Tuning a nanobody against an Acidimicrobiia antibiotic biosynthesis monooxygenase

The target is an antibiotic biosynthesis monooxygenase from Acidimicrobiia, possibly a single domain of the full protein. The site combines hydrophobic side chains from helices and strands, a strand with backbone groups available for hydrogen bonding, and several charged residues.

Target sequence: MLIVAGSLVAEPGGREPFLNAVQPMVAATLEESGCHEYAFTPDPNDDNRVLLYELWDDQTALDGHFASAHMADWQETRKGLAVTSASIKKYIISSVEDLG

The binder is a 121-residue nanobody (VHH) that starts as: EVQLVESGGGVVQPGGSLRLSCAASGFTFSSYAMSWVRQAPGKGPEWVSWIIFHLGLEFYADSVKGRFTISRDNSKNTLYLQMNSLRPEDTALYYCARDLNGNGRREFDYSSQGTLVTVSS

Folding the sequences together gives this model.
């Protein structure tokens, strides 16, 4: 199990265009068999910040995502978006406990 | 073991171009953010460009934006920096680094030795 999580920062006024533009990729990614979670969420405490959360079966699933047609489409779409920074990490999960 | 080996530095006149390469081995290249860092004589390091593979996002310091282009070829495990319209102030030791995601600060755990880029007439 892999978690990919972090944040991105857009220029002022850029968050809504980013969130709108990413939705086709989100929808397609959630259809991938190895993807369990894939979410971009506005940070309620920072108007320019987007929170990212993804849950994947393994590296093979994540590699397939990177090679997908919807990721290629995203590469063209992102060129028009004003993202100024990002901090994204991959967490390799050794164990999982169900808390609810 | 993690290895990063850069090439492509040299001497060029102002307005000229150079392309730096950084060959990576010993890790899953597509899983890490990668950076180009430069250090001019007697100065601290400057992160000039970095790429986050995950979303394909590319970032540039204001000092190089519009002149430098970062790219990568995952089939060759190679990171590139295309440097155009070079200026004397771009003179520095350039090295590539495997970037760590920090909370608002750029960090790295491995870097290449560096290649000297000299821009002078």
């Amino acid at each position: 199990m892999l978690i990919v999580a972090g944040s991105l920062v857009a220029e002022p006024g850029g968050r809504e265009p980013f969130l709108n533009a990413v939705q086709p990729m989100v929808a397609a990614t959630l259809e991938e068999s190895g993807c369990h979670e894939y979410a971009f969420t506005p940070d309620p405490n920072d108007d320019n910040r987007v929170l990212l959360y993804e849950l994947w079966d393994d590296q093979t699933a994540l590699d397939g995502h990177f090679a997908s047609a919807h990721m290629a489409d995203w590469q063209e779409t992102r060129k028009g978006l004003a993202v100024t920074s990002a901090s994204i990490k991959k967490y390799i999960i050794s164990s999982v406990e169900d808390l609810g | 073991e993690v290895q990063l080996v850069e090439s492509g530095g040299g001497v060029v006149q102002p307005g000229g171009s150079l392309r730096l390469s950084c060959a990576a081995s010993g890790f899953t290249f597509s899983s890490y953010a990668m950076s180009w860092v430069r250090q001019a004589p007697g100065k601290g390091p400057e992160w000039v460009s970095w790429i986050i593979f995950h979303l394909g996002l590319e970032f540039y310091a204001d000092s190089v934006k519009g002149r430098f282009t970062i790219s990568r070829d995952n089939s060759k495990n190679t990171l590139y920096l295309q440097m155009n319209s070079l200026r004397p102030e771009d003179t520095a030791l350039y090295y590539c680094a495997r970037d760590l995601n920090g909370n608002g600060r750029r960090e790295f755990d491995y870097s290449s030795q560096g290649t000297l880029v000299t821009v002078s007439s």

All structures and binding outcomes here are computed, not measured. Numbering is sequential along each chain and follows no antibody scheme.

At the start, binder Phe53 and His54 rest against target Phe66, and His54 also hydrogen bonds to target Glu54. Binder Leu55 meets target Phe40, binder Glu58 forms a salt bridge with target Arg78, and binder Phe59 lies along the target strand from Val83 to Ala86. Each round mutates the best design so far and is compared with it.

Round 1 tries Gly56Ala/Leu57Thr, which underperforms in silico. The backbone of binder Gly56 normally hydrogen bonds to target Arg78, while binder Leu57 only grazes target Arg78, Val83 and Ala86. The variant has no reliable modelled placement. The loop may need glycine's backbone freedom, but the two mutations cannot be judged separately.

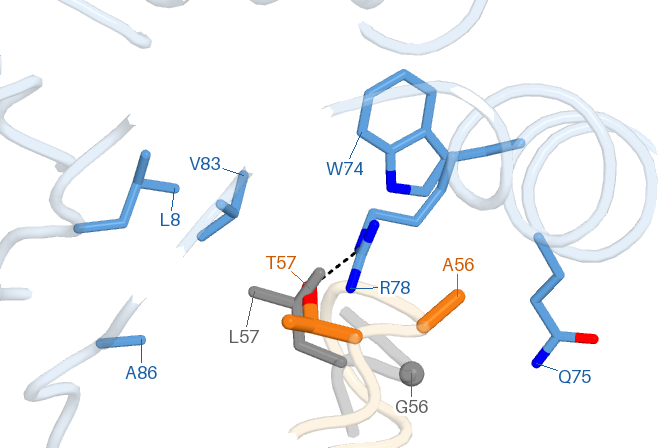
Gly56Ala/Leu57Thr near target Trp74, Arg78 and Val83, with old side chains gray, new ones orange and target residues blue. Throughout, dashed lines are the polar contacts of just the one model drawn; the description keeps to bonds found in a majority of the models.

In round 2, Phe59Tyr is predicted to improve binding. The ring keeps its contact with target Val83 and Thr84, gives up Ser85 and Ala86, and now reaches target Glu11 with a hydrogen bond. Binder Trp50 meanwhile settles against target Thr84, Ser85 and Ala86. Tyrosine probably suits this spot because it offers a ring to the strand and a hydroxyl to the nearby carboxylate. Tyr59 is carried forward.

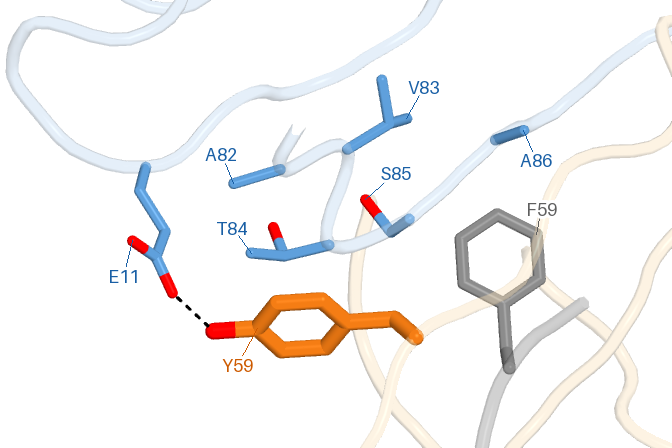
Phe59Tyr beside target Glu11 and Val83 through Ala86.

Round 3, Leu55Glu/Gly56Phe, brings a large predicted loss. Binder Leu55 sits against target Leu8 and Phe40, and the backbones of binder residues 55 and 56 bond to target Trp74 and Arg78, respectively. No dependable complex emerges after the change. Burying a carboxylate among nonpolar groups is costly, and a ring in place of glycine could crowd the helix, so either may be responsible.

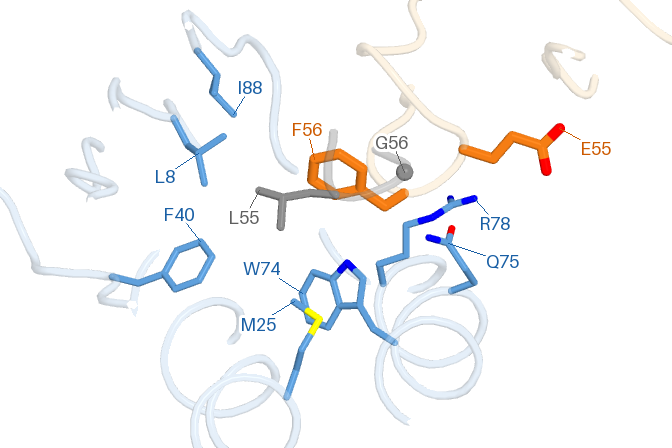
Leu55Glu/Gly56Phe laid onto the earlier pose, among target Leu8, Phe40, Trp74 and Arg78.

Phe53Leu, in round 4, is strongly disfavored by the calculation. The original ring lies against target Phe66, whereas the leucine variant cannot be placed with confidence. Leucine is still hydrophobic, which suggests that this contact depends on the size or flat face of an aromatic ring.

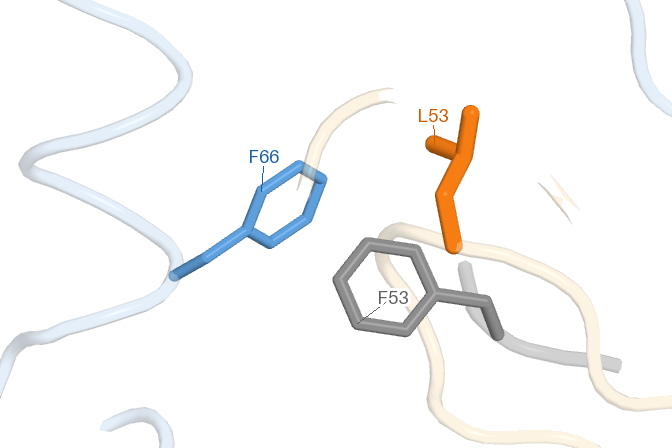
Phe53Leu next to target Phe66.

Round 5 tests Asn101Ile, and it is predicted to impair binding severely. Binder Asn101 touches target Ala86 and hydrogen bonds to its backbone. An isoleucine side chain cannot make that bond, a plausible reason why the variant finds no settled position.

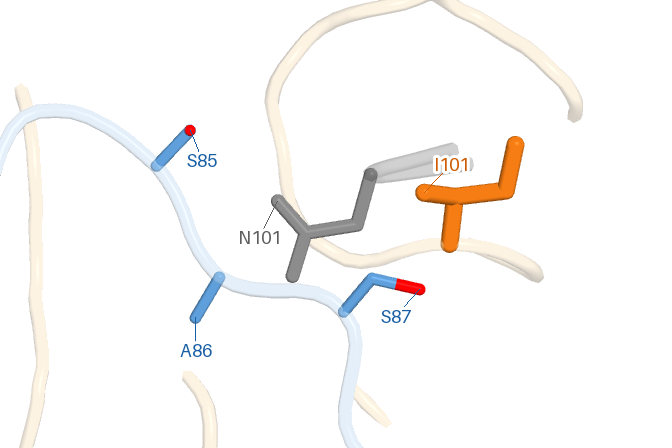
Asn101Ile alongside target Ser85, Ala86 and Ser87.

In round 6, Phe53Ile underperforms by a wide margin in silico. The aromatic contact with target Phe66 gives way to an uncertain binding mode. Isoleucine branches closer to the backbone than leucine yet fares similarly, pointing to the missing ring as the shared problem.

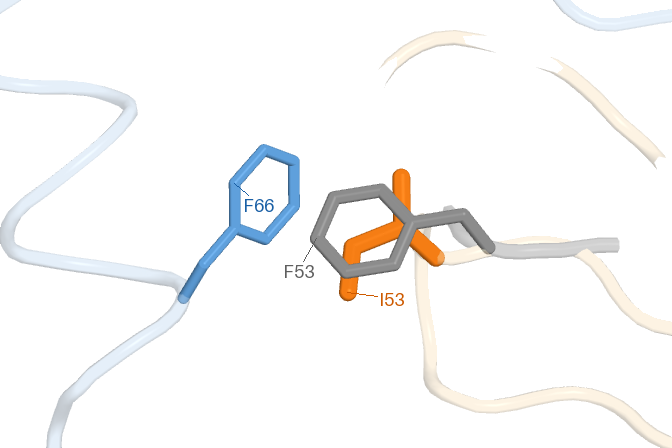
Phe53Ile next to target Phe66.

Round 7 combines Trp50Gln/Gly104Thr for a large predicted loss. Binder Trp50 covers target Val83 through Ala86 and hydrogen bonds to the Thr84 backbone, while binder Gly104 just brushes target Ser85. The variant gives no trustworthy contacts to compare. Losing the broad indole seems the likelier cause, though threonine could also disturb the loop.

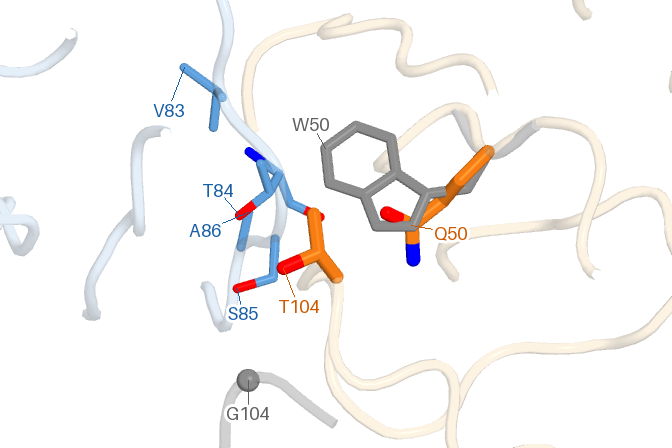
Trp50Gln/Gly104Thr laid onto the earlier pose, along target Val83 through Ala86.

Ser31Asp, in round 8, is strongly favored by the calculation. Binder Ser31 hydrogen bonds to target Gln59 and Lys90 in the starting model, but has no consistent partner in the best design so far. Aspartate forms a salt bridge with Lys90, and that charge pairing probably drives the gain.

Contacts shift elsewhere too. Binder Gly102 gains a backbone-to-backbone hydrogen bond with target Ala86, binder Asn101 lets go of that residue, and binder Arg106 loses its bond to the target Thr84 backbone. Asp31 is kept alongside Tyr59.

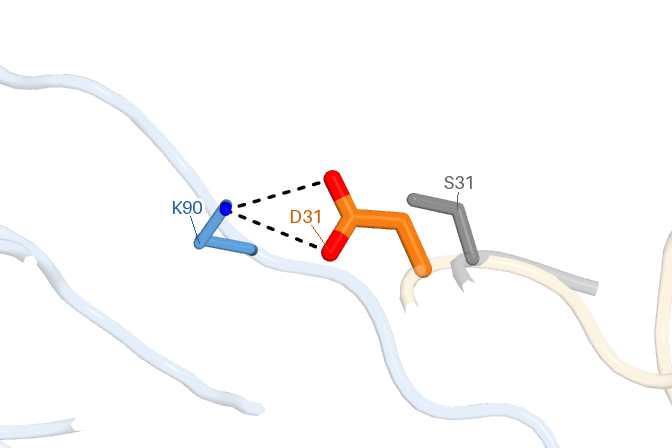
Ser31Asp beside target Lys90.

Round 9 introduces Ile52Arg, which is predicted to impair binding sharply. Binder Ile52 leans on target Ile88, and with arginine the complex is no longer well defined. A long, charged side chain is probably hard to accommodate in this largely nonpolar spot.

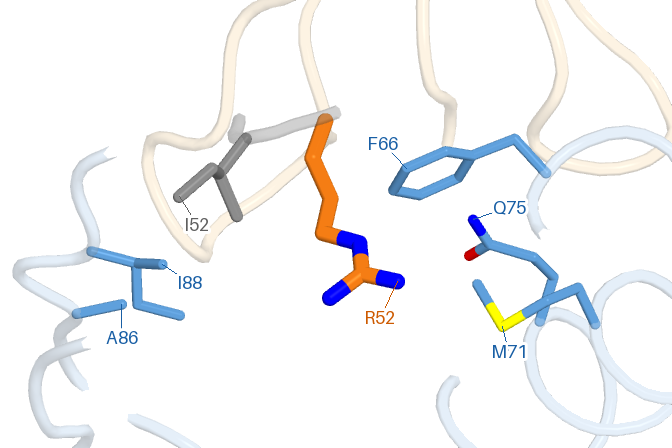
Ile52Arg among target Phe66, Met71, Gln75 and Ile88.

In round 10, Ile52Leu underperforms in silico. Both isomers touch target Ile88, so the contacts do not explain the difference. The loss is smaller than with arginine, consistent with a preference for a hydrophobic residue of isoleucine's particular shape.

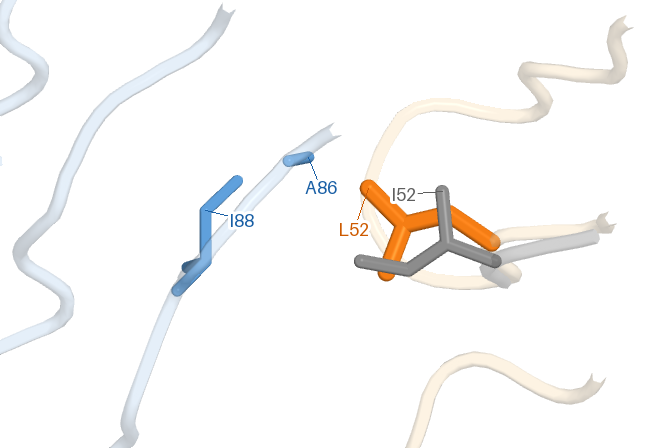
Ile52Leu near target Ala86 and Ile88.

Round 11 returns to Phe53Ile, now with Asp31 present, and the predicted loss is again large. Without the ring against target Phe66, the nanobody has no convincing placement. The added salt bridge apparently cannot compensate.

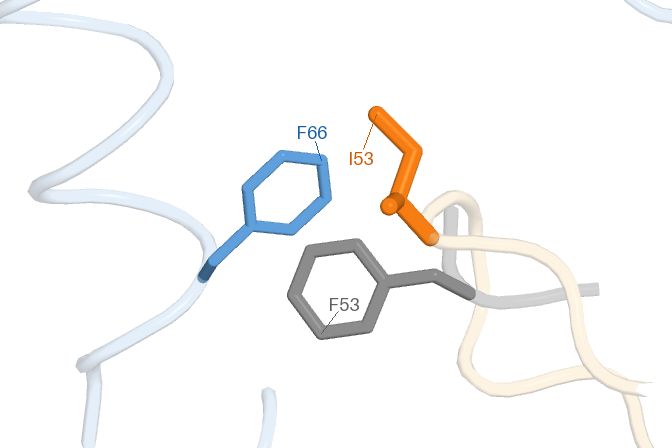
Phe53Ile with target Phe66.

The calculation strongly disfavors Trp50Tyr/Leu55Glu in round 12. Binder Trp50 lies over target Thr84 through Ala86 and bonds to the Thr84 backbone, while binder Leu55 meets target Leu8 and Phe40. The variant's arrangement is unresolved. Both designs containing Glu55 fare poorly, which fits a penalty for burying charge, but neither isolates it.

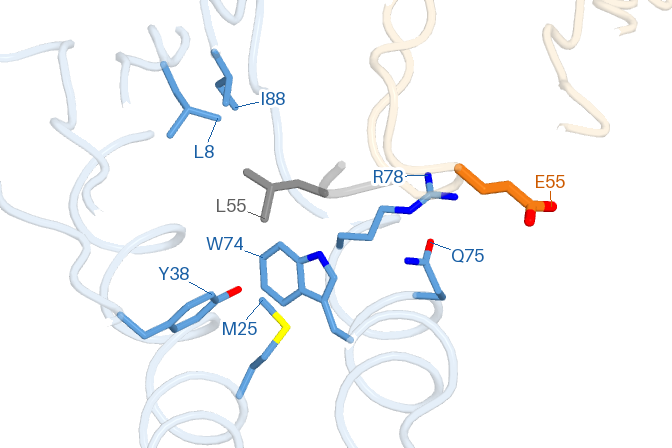
Leu55Glu laid onto the earlier pose, among target Leu8, Met25, Tyr38 and Trp74.

Round 13, Asp31Arg/Gly102Asp, underperforms heavily in silico. Beforehand, binder Asp31 pairs with target Lys90 and binder Gly102 bonds to the target Ala86 backbone. Afterward, no stable placement is predicted. Arginine would turn attraction to the lysine into repulsion, and aspartate might fit poorly against the strand, but their shares are unknown.

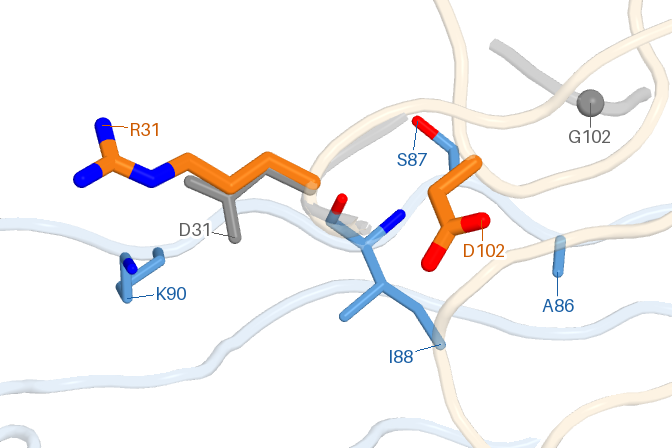
Asp31Arg/Gly102Asp laid onto the earlier pose, near target Ala86 and Lys90.

Round 14 makes Gly102Ala/Asn103Asp, a predicted gain. Binder Ala102 preserves the backbone bond with target Ala86 and adds nonpolar contact with it. Binder Asn103 rests on target Ser85, whereas Asp103 only skims Thr84 and Ser85, and binder Trp50 loses touch with target Ala86. The new methyl may fill a small gap or steady the loop, although neither mutation is tested alone. Both are carried forward.

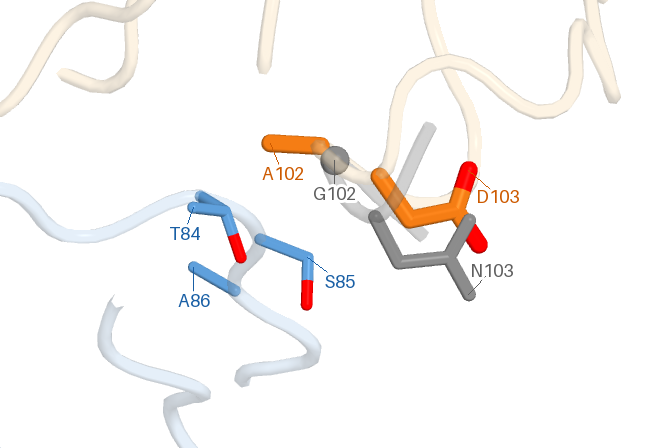
Gly102Ala/Asn103Asp along target Thr84, Ser85 and Ala86.

In round 15, Phe53Leu on this updated design is predicted to impair binding greatly. Removing the aromatic partner of target Phe66 again leaves the complex ill defined, so the preference for phenylalanine persists as other parts of the interface change.

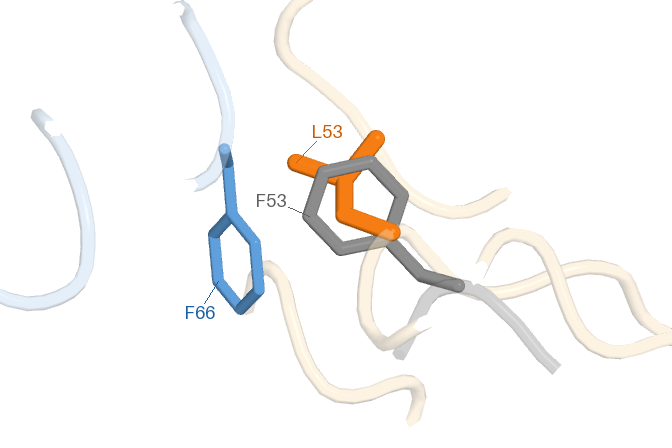
Phe53Leu with target Phe66.

Round 16 is the reversion Tyr59Phe, which is strongly disfavored by the calculation. The ring still lies on target Val83 and Thr84 and adds Ser85, but the hydrogen bond to target Glu11 disappears. Binder Trp50 also loses its contacts with target Val83 and Thr84, including the backbone bond. A new hydrogen bond from binder Asn101 to target Lys89 and contact between binder Asp103 and target Ser87 do not make up for this. The hydroxyl may help seat Trp50 as well as engage Glu11.

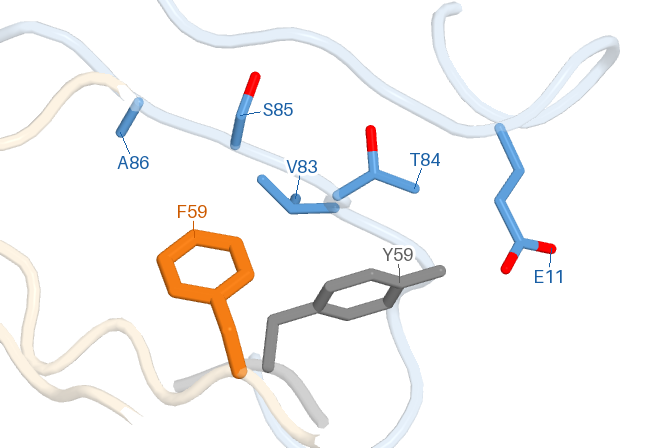
Tyr59Phe beside target Glu11 and Val83 through Ala86.

With Tyr59Gln, round 17 gives a predicted loss. Glutamine hydrogen bonds to the target Val83 backbone, replacing tyrosine's bond to target Glu11 and its ring contacts. Binder Lys65 loses its salt bridge with Glu11 and binder Trp50 leaves Val83, while binder His54 and Leu55 gain contact with target Glu54 and Ile88, respectively. The substitute hydrogen bond may explain why glutamine costs less than phenylalanine.

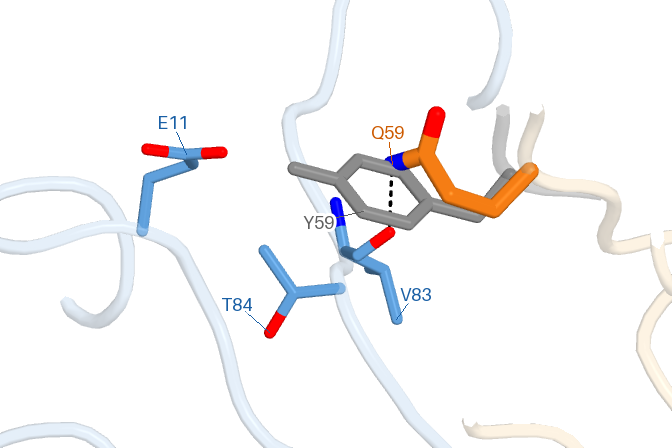
Tyr59Gln beside target Glu11, Val83 and Thr84.

In round 18, Trp50Asn underperforms markedly in silico. The indole spans target Val83 through Ser85 and bonds to the Thr84 backbone, and the asparagine variant has no credible bound arrangement. Asparagine can donate a hydrogen bond too, so this single mutation suggests that tryptophan's reach and surface area matter.

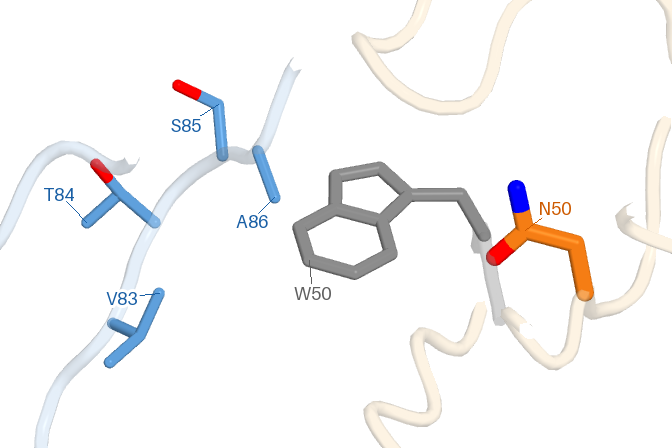
Trp50Asn along target Val83 through Ala86.

The best design overall comes from round 14 and carries Ser31Asp/Phe59Tyr/Gly102Ala/Asn103Asp. It far outperforms the starting nanobody in silico, and its interface is modelled with confidence.

Final sequence: EVQLVESGGGVVQPGGSLRLSCAASGFTFSDYAMSWVRQAPGKGPEWVSWIIFHLGLEYYADSVKGRFTISRDNSKNTLYLQMNSLRPEDTALYYCARDLNADGRREFDYSSQGTLVTVSS

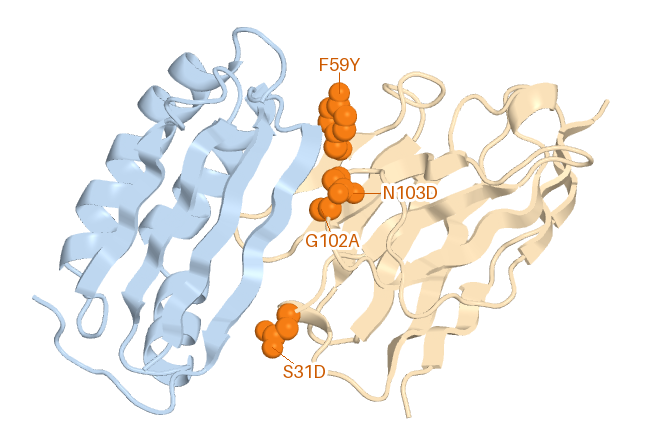
The whole final complex, with the target pale blue, the binder pale orange and side chains that differ from the start as orange spheres.

Against this target, the predictions favor a binder with a closely fitted hydrophobic center. That means an aromatic Phe53 against target Phe66, isoleucine at binder position 52, and Leu55 against target Leu8 and Phe40. Binder His54 joins in by touching target Val4, Phe66 and Ile88 while hydrogen bonding to target Glu54, though it is never varied. Backbone bonds from binder Leu55 and Gly56 tie this loop to target Trp74 and Arg78.

Along the target strand, the predictions favor residues that combine surface contact with hydrogen bonding: binder Trp50 at the target Thr84 backbone, binder Tyr59 reaching target Glu11, and a small Ala102, introduced together with Asp103, at target Ala86. Around these they favor complementary charge, most clearly binder Asp31 opposite target Lys90, with binder Glu58 and Lys65 also pairing with target Arg78 and Glu11.

The changes to avoid, by the same predictions, are aliphatic replacements for binder Phe53, a small polar residue for Trp50, arginine or leucine for Ile52, and replacements for Tyr59 that give up target Glu11. On the less direct evidence of paired mutations, they also argue against a negative charge at binder position 55 or 102, a positive charge at 31, and anything larger than glycine at 56.